Side-chain changes in a minibinder against a mycothiol-dependent maleylpyruvate isomerase domain protein

The target is the mycothiol-dependent maleylpyruvate isomerase metal-binding domain-containing protein from Actinomycetes.

Target sequence: MREVVDHLVGMDLAVAAMIEGGPMPERGADRLGDDAVGAYRSSSALLQAAFSRPGVLERSYRGPLGRATGAERLQIRLYDLLAHGWDLAQATGIPARLPADVSEQSLAFAQVQLSTQSRTGRMAEPQPVEKTAPAIDRLAAFLGRPVSPQL

Starting binder sequence: NFSKKEIQEIYKDFAQDFGFLFRKYLKKKGKVKPDSPSEFKESKKDGRIVFTFYLLVNGVLKEFPLEVAQ

Predicted complex (target, then binder):
């Protein structure tokens, strides 16, 4: 769970930095310290402030994988949050009921976006999953998570 | 590892983060008017803590629950 929360914080900070022009988070740094809840609350507030800027969705921002609009980064952050919601459920054993409709939309977006971009060194390869699996499980598998059949 | 309280707070902040981004996405799609209210509530359902985000989508109140098991 600590690793999942650190990823949540790191991605909030990275996306906020791309939009605001601030410092990118350091690789391998412990972003949580002794207050993981406080660290995540702080990073979430920074992300929300960045996406509250007027015109953010129409502007283009440079990131590690190239230039993308704020609208595209919003959709990337959405599918990334859904995958992290899946990761939280696996790590804690506490289910998170994530909306199926947005999971399907996010999978469709990710399939298009990642078909035109290299996964080398950035994201694990798609994993096998049943076609009848819930949308969130199919999204998680597409993003490189090992998805086990429900027993 | 995290305490039960810390896990609940993390799920709460996750639900708020998701609700914010999802509302922003729906605004971009024209499904939520800029002046439409949004509301975030913590409640209980069948002994579970539920974090619910409420949006007016095309004039209909929609609920987006994130349930935390006991």
């Amino acid at each position: 769970m600590r690793e999942v929360v650190d990823h949540l914080v790191g991605m909030d900070l990275a996306v906020a930095a791309m939009i605001e022009g601030g410092p990118m988070p350091e690789r391998g740094a412990d972003r949580l310290g002794d207050d993981a809840v406080g660290a995540y609350r702080s990073s979430s507030a920074l992300l929300q402030a960045a996406f509250s800027r007027p015109g953010v969705l129409e502007r283009s921002y440079r990131g590690p994988l190239g230039r993308a609009t704020g609208a595209e980064r919003l959709q990337i952050r959405l599918y990334d949050l859904l995958a992290h919601g899946w990761d939280l459920a696996q790590a804690t054993g506490i289910p998170a009921r994530l909306p199926a409709d947005v999971s399907e939309q996010s999978l469709a977006f990710a399939q298009v976006q990642l078909s035109t971009q290299s996964r080398t060194g950035r994201m694990a390869e798609p994993q096998p999953v049943e076609k009848t699996a819930p949308a969130i499980d199919r999204l998680a598998a597409f993003l490189g998570r090992p998805v086990s059949p429900q027993l | 590892n995290f305490s039960k309280k810390e896990i609940q707070e993390i799920y709460k902040d996750f639900a708020q983060d998701f609700g914010f981004l999802f509302r922003k996405y729906l605004k971009k799609k024209g499904k939520v008017k800029p002046d439409s209210p949004s509301e975030f509530k913590e409640s209980k359902k069948d002994g579970r803590i539920v974090f619910t985000f409420y949006l007016l989508v095309n004039g209909v109140l929609k609920e987006f629950p994130l349930e935390v098991a006991q």

All structures and binding effects described here are model predictions, and experiments might show something different.

The first variant changes binder phenylalanine 14 to histidine. In the starting design, which is the initial baseline, this helix residue contacts target Leu8, Tyr40, Leu81, Gly85, Leu88 and Leu98. The change is expected to reduce affinity. His14 hydrogen bonds to target Asp12, but the binder sits differently, and a polar ring probably suits this largely hydrophobic site poorly.

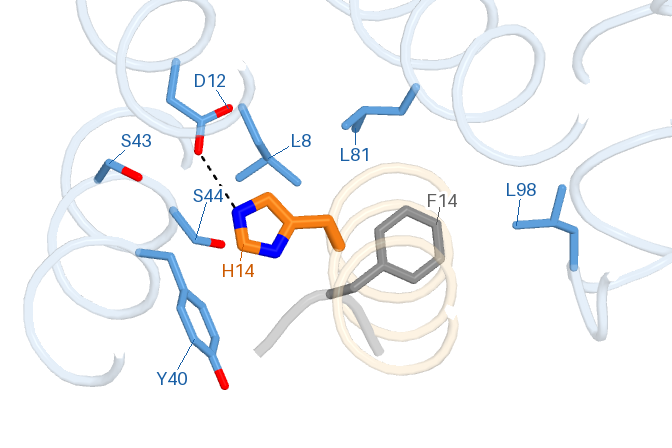
Phenylalanine 14 (gray) to histidine (orange), with target residues including Leu8, Asp12, Tyr40 and Leu81 in blue. Throughout, dashed lines are the polar contacts of just the one model drawn; the text goes by what most predictions agree on, which may be fewer bonds.

Binder isoleucine 10 to leucine alters a helix residue lying against target Met1, Val5, Val37 and Tyr40. The variant ranks level with the baseline and is not kept. Leucine reaches the same partners, suggesting that either branching pattern fits.

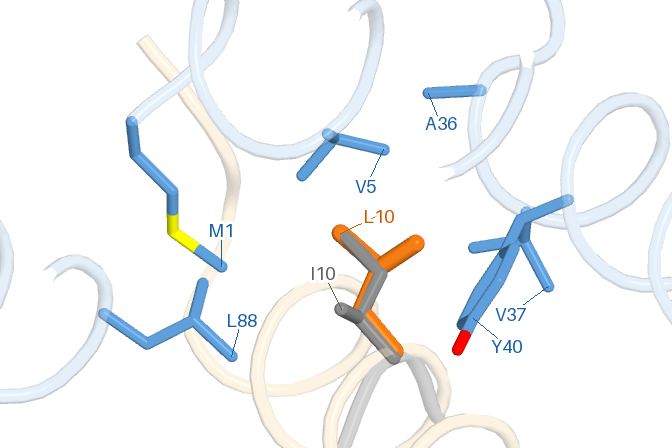
Isoleucine 10 to leucine, near target Met1, Val5, Val37 and Tyr40.

One turn earlier, binder glutamate 6, which touches target Val37, changes to valine. This is predicted to be tolerated, without benefit. The contact persists, so it apparently does not depend on the charge.

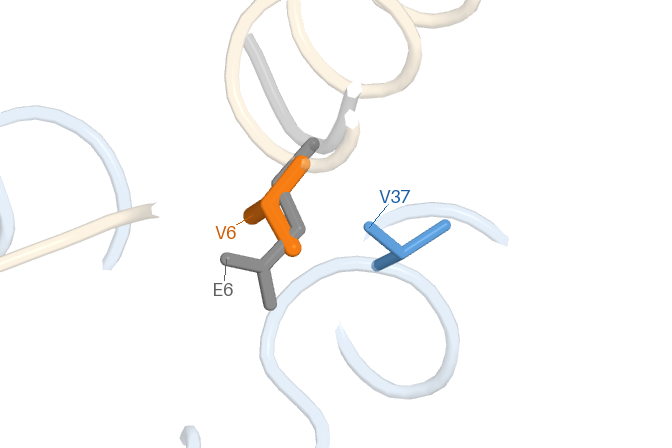
Glutamate 6 to valine, beside target Val37.

The next variant combines binder isoleucine 10 to alanine with glutamate 67 to lysine. Ile10 covers the patch around target Val5, while Glu67, on the third strand, forms a salt bridge with target Arg97. The pair is computed to be unfavorable. Alanine hardly reaches the patch, and lysine puts a positive charge beside the arginine. Either could account for the loss.

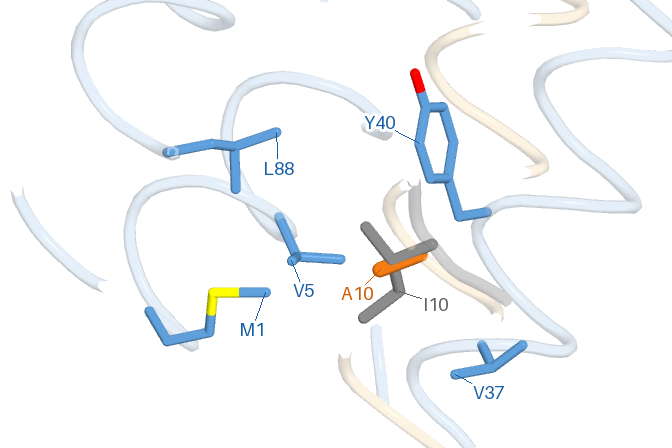
Isoleucine 10 to alanine, with target Met1, Val5, Val37 and Tyr40.

Binder isoleucine 10 to glutamine is paired with aspartate 17 to tyrosine. Ile10 occupies the same hydrophobic patch, and Asp17, mid-helix, touches target Ser44 close to target Asp12. The variant ranks far lower. No reliable binding arrangement emerges, so contacts cannot explain it, though polarity at position 10 and bulk at 17 are both plausible causes.

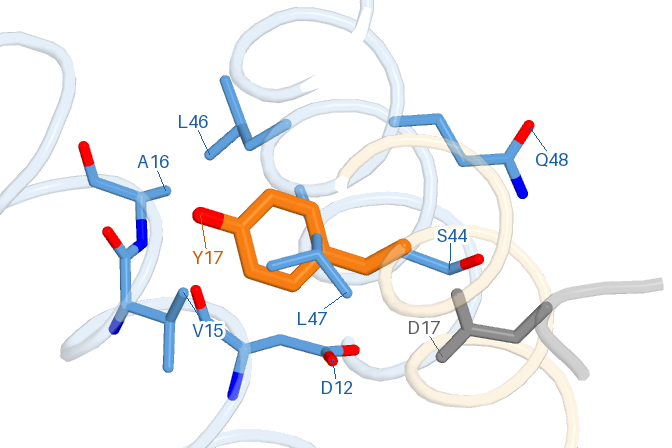
Aspartate 17 to tyrosine, overlaid on the baseline pose near target Asp12, Ser44, Leu47 and Gln48.

Binder phenylalanine 20 to proline replaces a ring resting on target Gln48 and Phe51. The change is predicted to be severely damaging, and the binder can no longer be placed with confidence. Proline lacks a backbone amide hydrogen and probably disrupts the helix that carries most of the interface.

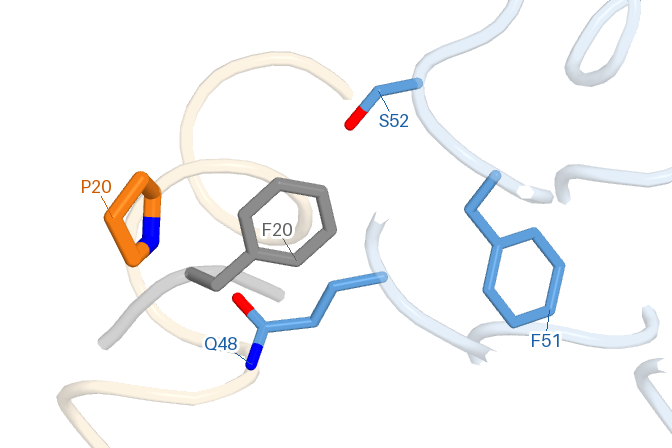
Phenylalanine 20 to proline, with target Gln48, Phe51 and Ser52.

Binder aspartate 13 to tyrosine alters a helix residue that touches target Tyr40 and pairs with target Arg41. The ranking hardly moves. Tyrosine lies against target Val37, Tyr40 and Arg41, and this packing may offset the loss of the salt bridges from both binder Asp13 and Glu9.

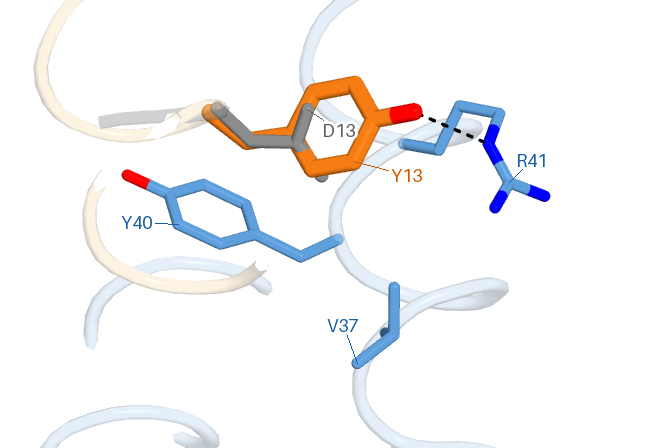
Aspartate 13 to tyrosine, beside target Val37, Tyr40 and Arg41.

Binder aspartate 17, next to target Ser44 and Asp12, is next changed to serine. This is expected to enhance affinity, and the variant becomes the baseline. Ser17 only grazes target Tyr40, Ser44, Leu47, Gln48 and Leu81. The likely benefit is relief of repulsion from Asp12, although packing also shifts elsewhere, with binder Phe18 now reaching target Leu81.

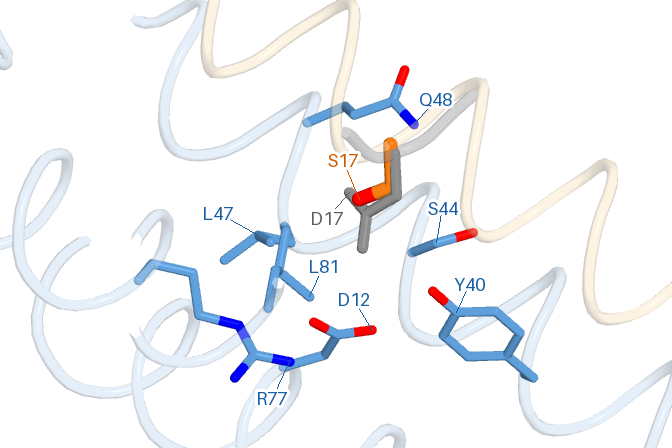
Aspartate 17 to serine, among target Asp12, Tyr40, Ser44, Leu47 and Gln48.

Binder phenylalanine 18 to isoleucine changes the adjacent helix residue, which contacts target Leu78, Leu81, Leu82 and Val102. The variant ranks far higher and is carried forward with Ser17. Isoleucine has the same partners, so these alone do not explain the gain. A smaller aliphatic group may seat the helix better among the leucines, consistent with binder Lys4 and Ile7 newly reaching target Ile94 and Thr92, respectively.

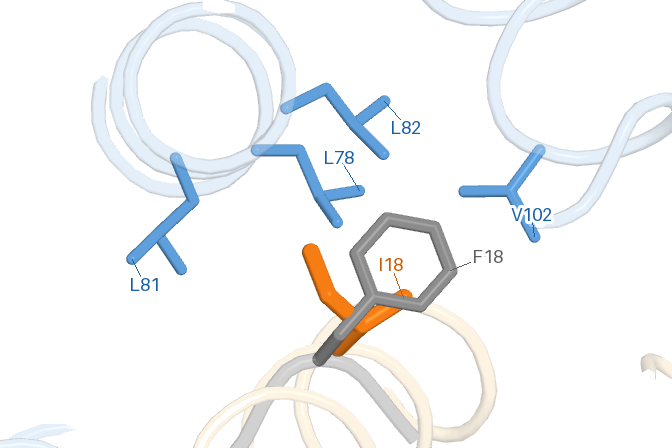
Phenylalanine 18 to isoleucine, with target Leu78, Leu81, Leu82 and Val102.

Binder phenylalanine 14 to leucine comes together with arginine 48 to tryptophan. Phe14 now touches target Leu8, Tyr40, Leu81 and Gly85, while Arg48, on the second strand, has no consistent partner. The pair is favored by the calculation, and both changes join the baseline. Leu14 retains target Tyr40 and Leu81, and Trp48 lies against target Pro95 and Arg97. An easier fit at position 14, added surface at 48, or both may be responsible.

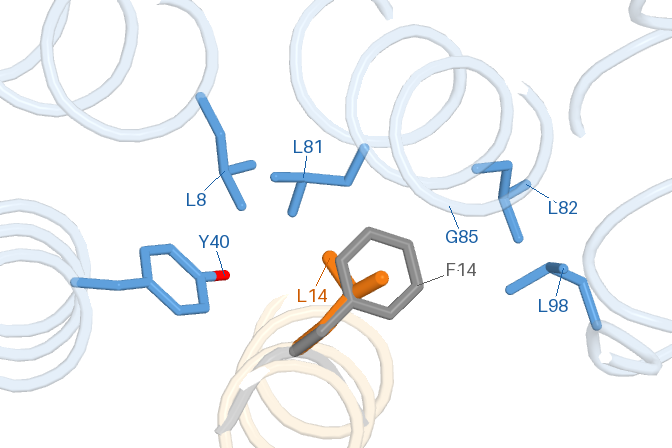
Phenylalanine 14 to leucine, near target Leu8, Tyr40, Leu81 and Gly85.

Another variant joins binder aspartate 13 to glutamine with isoleucine 18 to tryptophan. Asp13 forms its salt bridge with target Arg41, and Ile18 sits among target Leu78, Leu81 and Leu82. The calculation disfavors the combination. Gln13 adds target Ser44 but loses the salt bridge, while Trp18 extends to target Val102. Since tyrosine is tolerated at 13, crowding at 18 seems the likelier cause, but it is not tested alone.

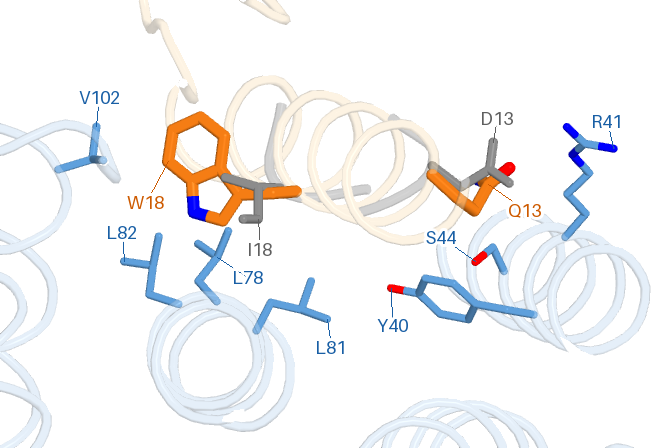
Isoleucine 18 to tryptophan and aspartate 13 to glutamine, with target Tyr40, Arg41, Leu78, Leu81 and Leu82.

Binder isoleucine 7 to threonine affects an early helix residue contacting target Leu88, Thr92 and Ile94. Predicted affinity is essentially unchanged, and the baseline stands. Threonine keeps only Ile94, which suggests that the other contacts contribute little.

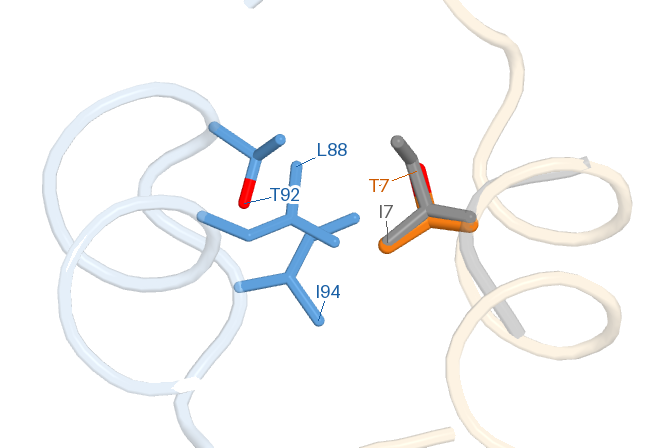
Isoleucine 7 to threonine, beside target Leu88, Thr92 and Ile94.

Toward the other end of the helix, binder lysine 24 changes to threonine. The lysine hydrogen bonds to the backbone of target Phe51 and lies along Phe51, Leu57 and Leu74. The change is computed to be neutral. Threonine retains both leucines, so the link to Phe51 appears dispensable.

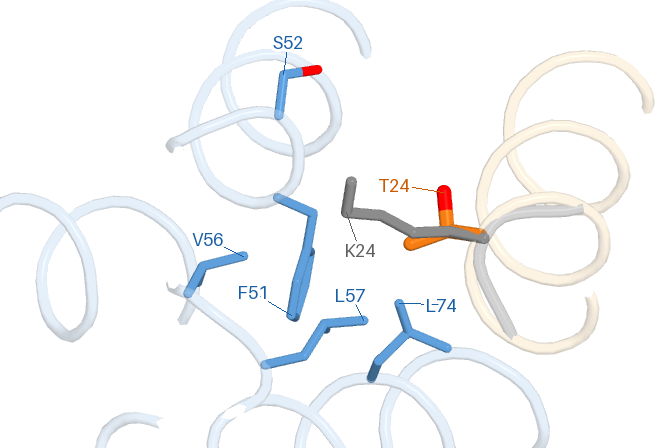
Lysine 24 to threonine, near target Phe51, Leu57 and Leu74.

Binder phenylalanine 2 to leucine is combined with tryptophan 48 to arginine. Phe2, in the opening loop, touches target Met1, Arg2, Val5, Leu32 and Ala36, and Trp48 covers target Pro95 and Arg97. The variant ranks alongside the baseline and is not adopted. Leu2 keeps Val5 and Ala36, while Arg48 just brushes Arg97. This hints that Leu14 matters more than Trp48 in their shared gain, although the change at position 2 prevents a clean comparison.

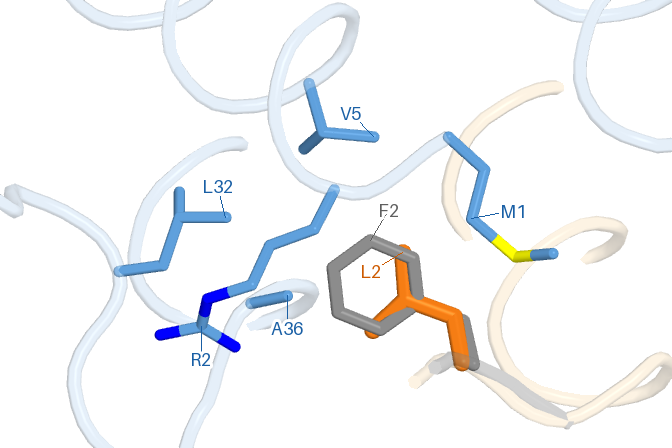
Phenylalanine 2 to leucine, with target Met1, Arg2, Val5, Leu32 and Ala36.

Binder phenylalanine 20 to tyrosine accompanies leucine 66 to valine. Phe20 contacts target Gln48 and Phe51, and Leu66, on the third strand, contacts target Leu98 and Pro99. Together they are predicted to be tolerated, with no advantage. Tyr20 gives up Phe51 but hydrogen bonds to the backbone of target Gln48 and Ser52, possibly an even trade, and Val66 keeps the partners of the leucine.

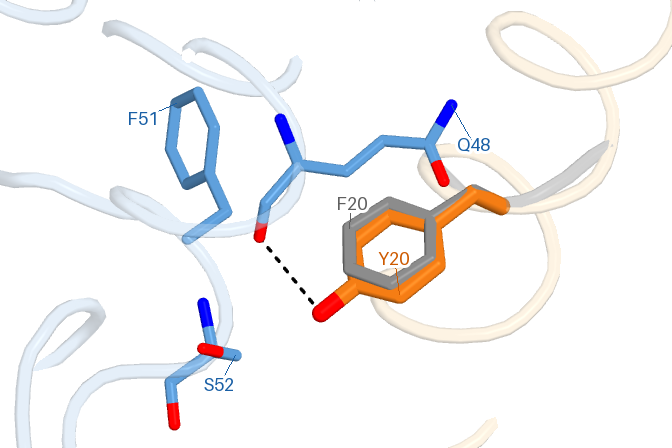
Phenylalanine 20 to tyrosine, beside target Gln48, Phe51 and Ser52.

Binder isoleucine 7 to asparagine is tested with glutamate 67 to aspartate. Ile7 meets target Leu88, Thr92 and Ile94, while Glu67 holds target Arg97 through a salt bridge and a hydrogen bond between backbones. The calculation shows no clear preference. Asn7 touches target Met1 and Ile94, and Asp67 preserves both links to Arg97, so the shorter acid appears sufficient.

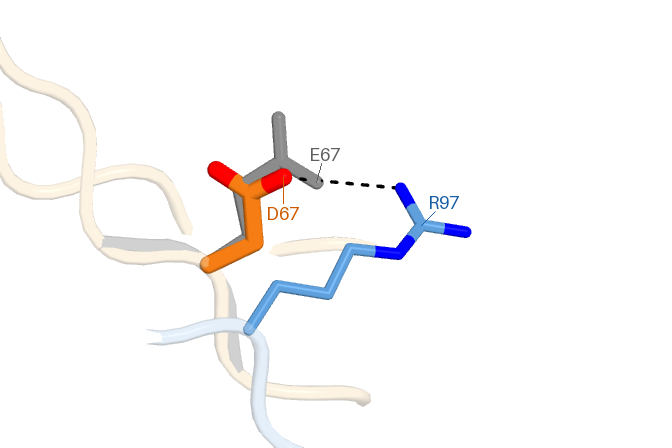
Glutamate 67 to aspartate, with target Arg97.

Binder phenylalanine 2 to isoleucine alters the loop residue spanning target Met1, Arg2, Val5, Leu32 and Ala36. Affinity is expected to stay about the same. Isoleucine retains Arg2, Val5 and Ala36, suggesting that a mid-sized hydrophobic group is enough here.

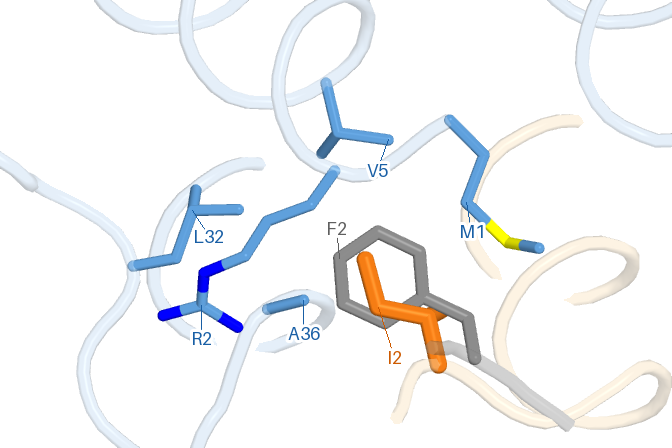
Phenylalanine 2 to isoleucine, near target Met1, Arg2, Val5, Leu32 and Ala36.

Binder aspartate 13 to tyrosine recurs, now with tyrosine 25 to valine. Asp13 contacts target Tyr40 and Arg41, and Tyr25, late in the helix, contacts target Gln75 and Gln105. The variant ranks about equal to the baseline. Tyr13 again exchanges the salt bridges to Arg41 for contact with target Val37, and Val25 meets target Leu74 and Gln75. Binder Ser17 also gains a hydrogen bond to target Gln48, so gains and losses may cancel.

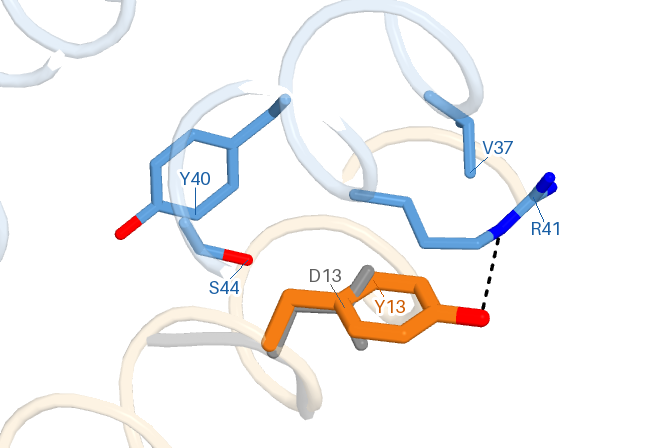
Aspartate 13 to tyrosine, with target Val37, Tyr40, Arg41 and Ser44.

Binder leucine 66 to phenylalanine enlarges the strand residue facing target Leu98 and Pro99. The computed effect is negligible, and the change is not kept. The ring finds no new partner, and binder Phe64 loses contact with target Val102, so extra bulk seems to offer nothing here.

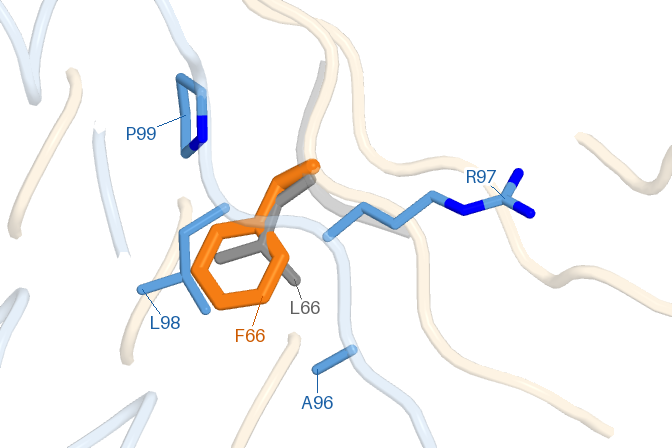
Leucine 66 to phenylalanine, beside target Ala96, Arg97, Leu98 and Pro99.

The best design overall carries aspartate 17 to serine, phenylalanine 18 to isoleucine, phenylalanine 14 to leucine and arginine 48 to tryptophan. It ranks far higher than the starting design, and its interface is predicted with confidence.

Final binder sequence: NFSKKEIQEIYKDLAQSIGFLFRKYLKKKGKVKPDSPSEFKESKKDGWIVFTFYLLVNGVLKEFPLEVAQ

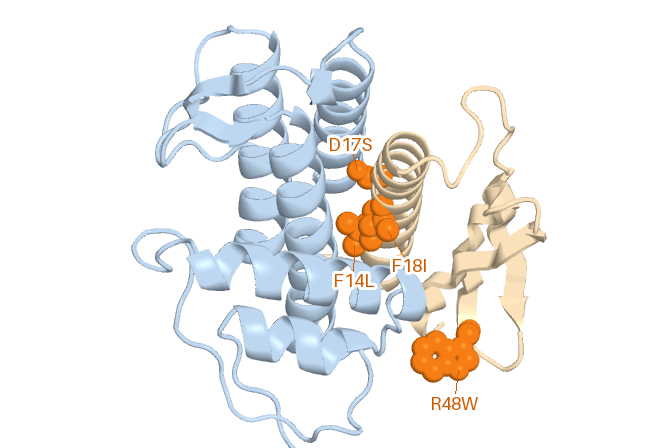
The whole final complex, with the target in pale blue, the binder in pale orange and the side chains that differ from the start as orange spheres.

Against this target, the predictions favor an unbroken helix with a mainly aliphatic central face. Binder Ile10 covers target Val5, Val37 and Tyr40, while binder Leu14, Ile18 and Leu21 follow the surface formed by target Leu74, Leu78, Leu81 and Leu82. The strongest preference is for isoleucine over phenylalanine at 18. Position 17, near target Asp12, does best with small, uncharged serine, and position 10 accepts isoleucine or leucine. Leu14 and Trp48 are favored as a pair, and Leu21 is untested. Beside the helix, binder residues 67 and 69 form backbone hydrogen bonds with target Arg97 and Pro95, and either acidic side chain at 67 maintains the salt bridge.

The predictions disfavor histidine at binder position 14, aspartate at 17 and, strongly, proline at 20. Paired changes also caution, less conclusively, against alanine or glutamine at 10, tyrosine at 17, tryptophan at 18 and lysine at 67. Binder positions 2, 6, 7, 13, 24, 25 and 66 accept substitutions with little computed effect, so the calculation favors matching size and charge at the center of the helix over adding contacts around it.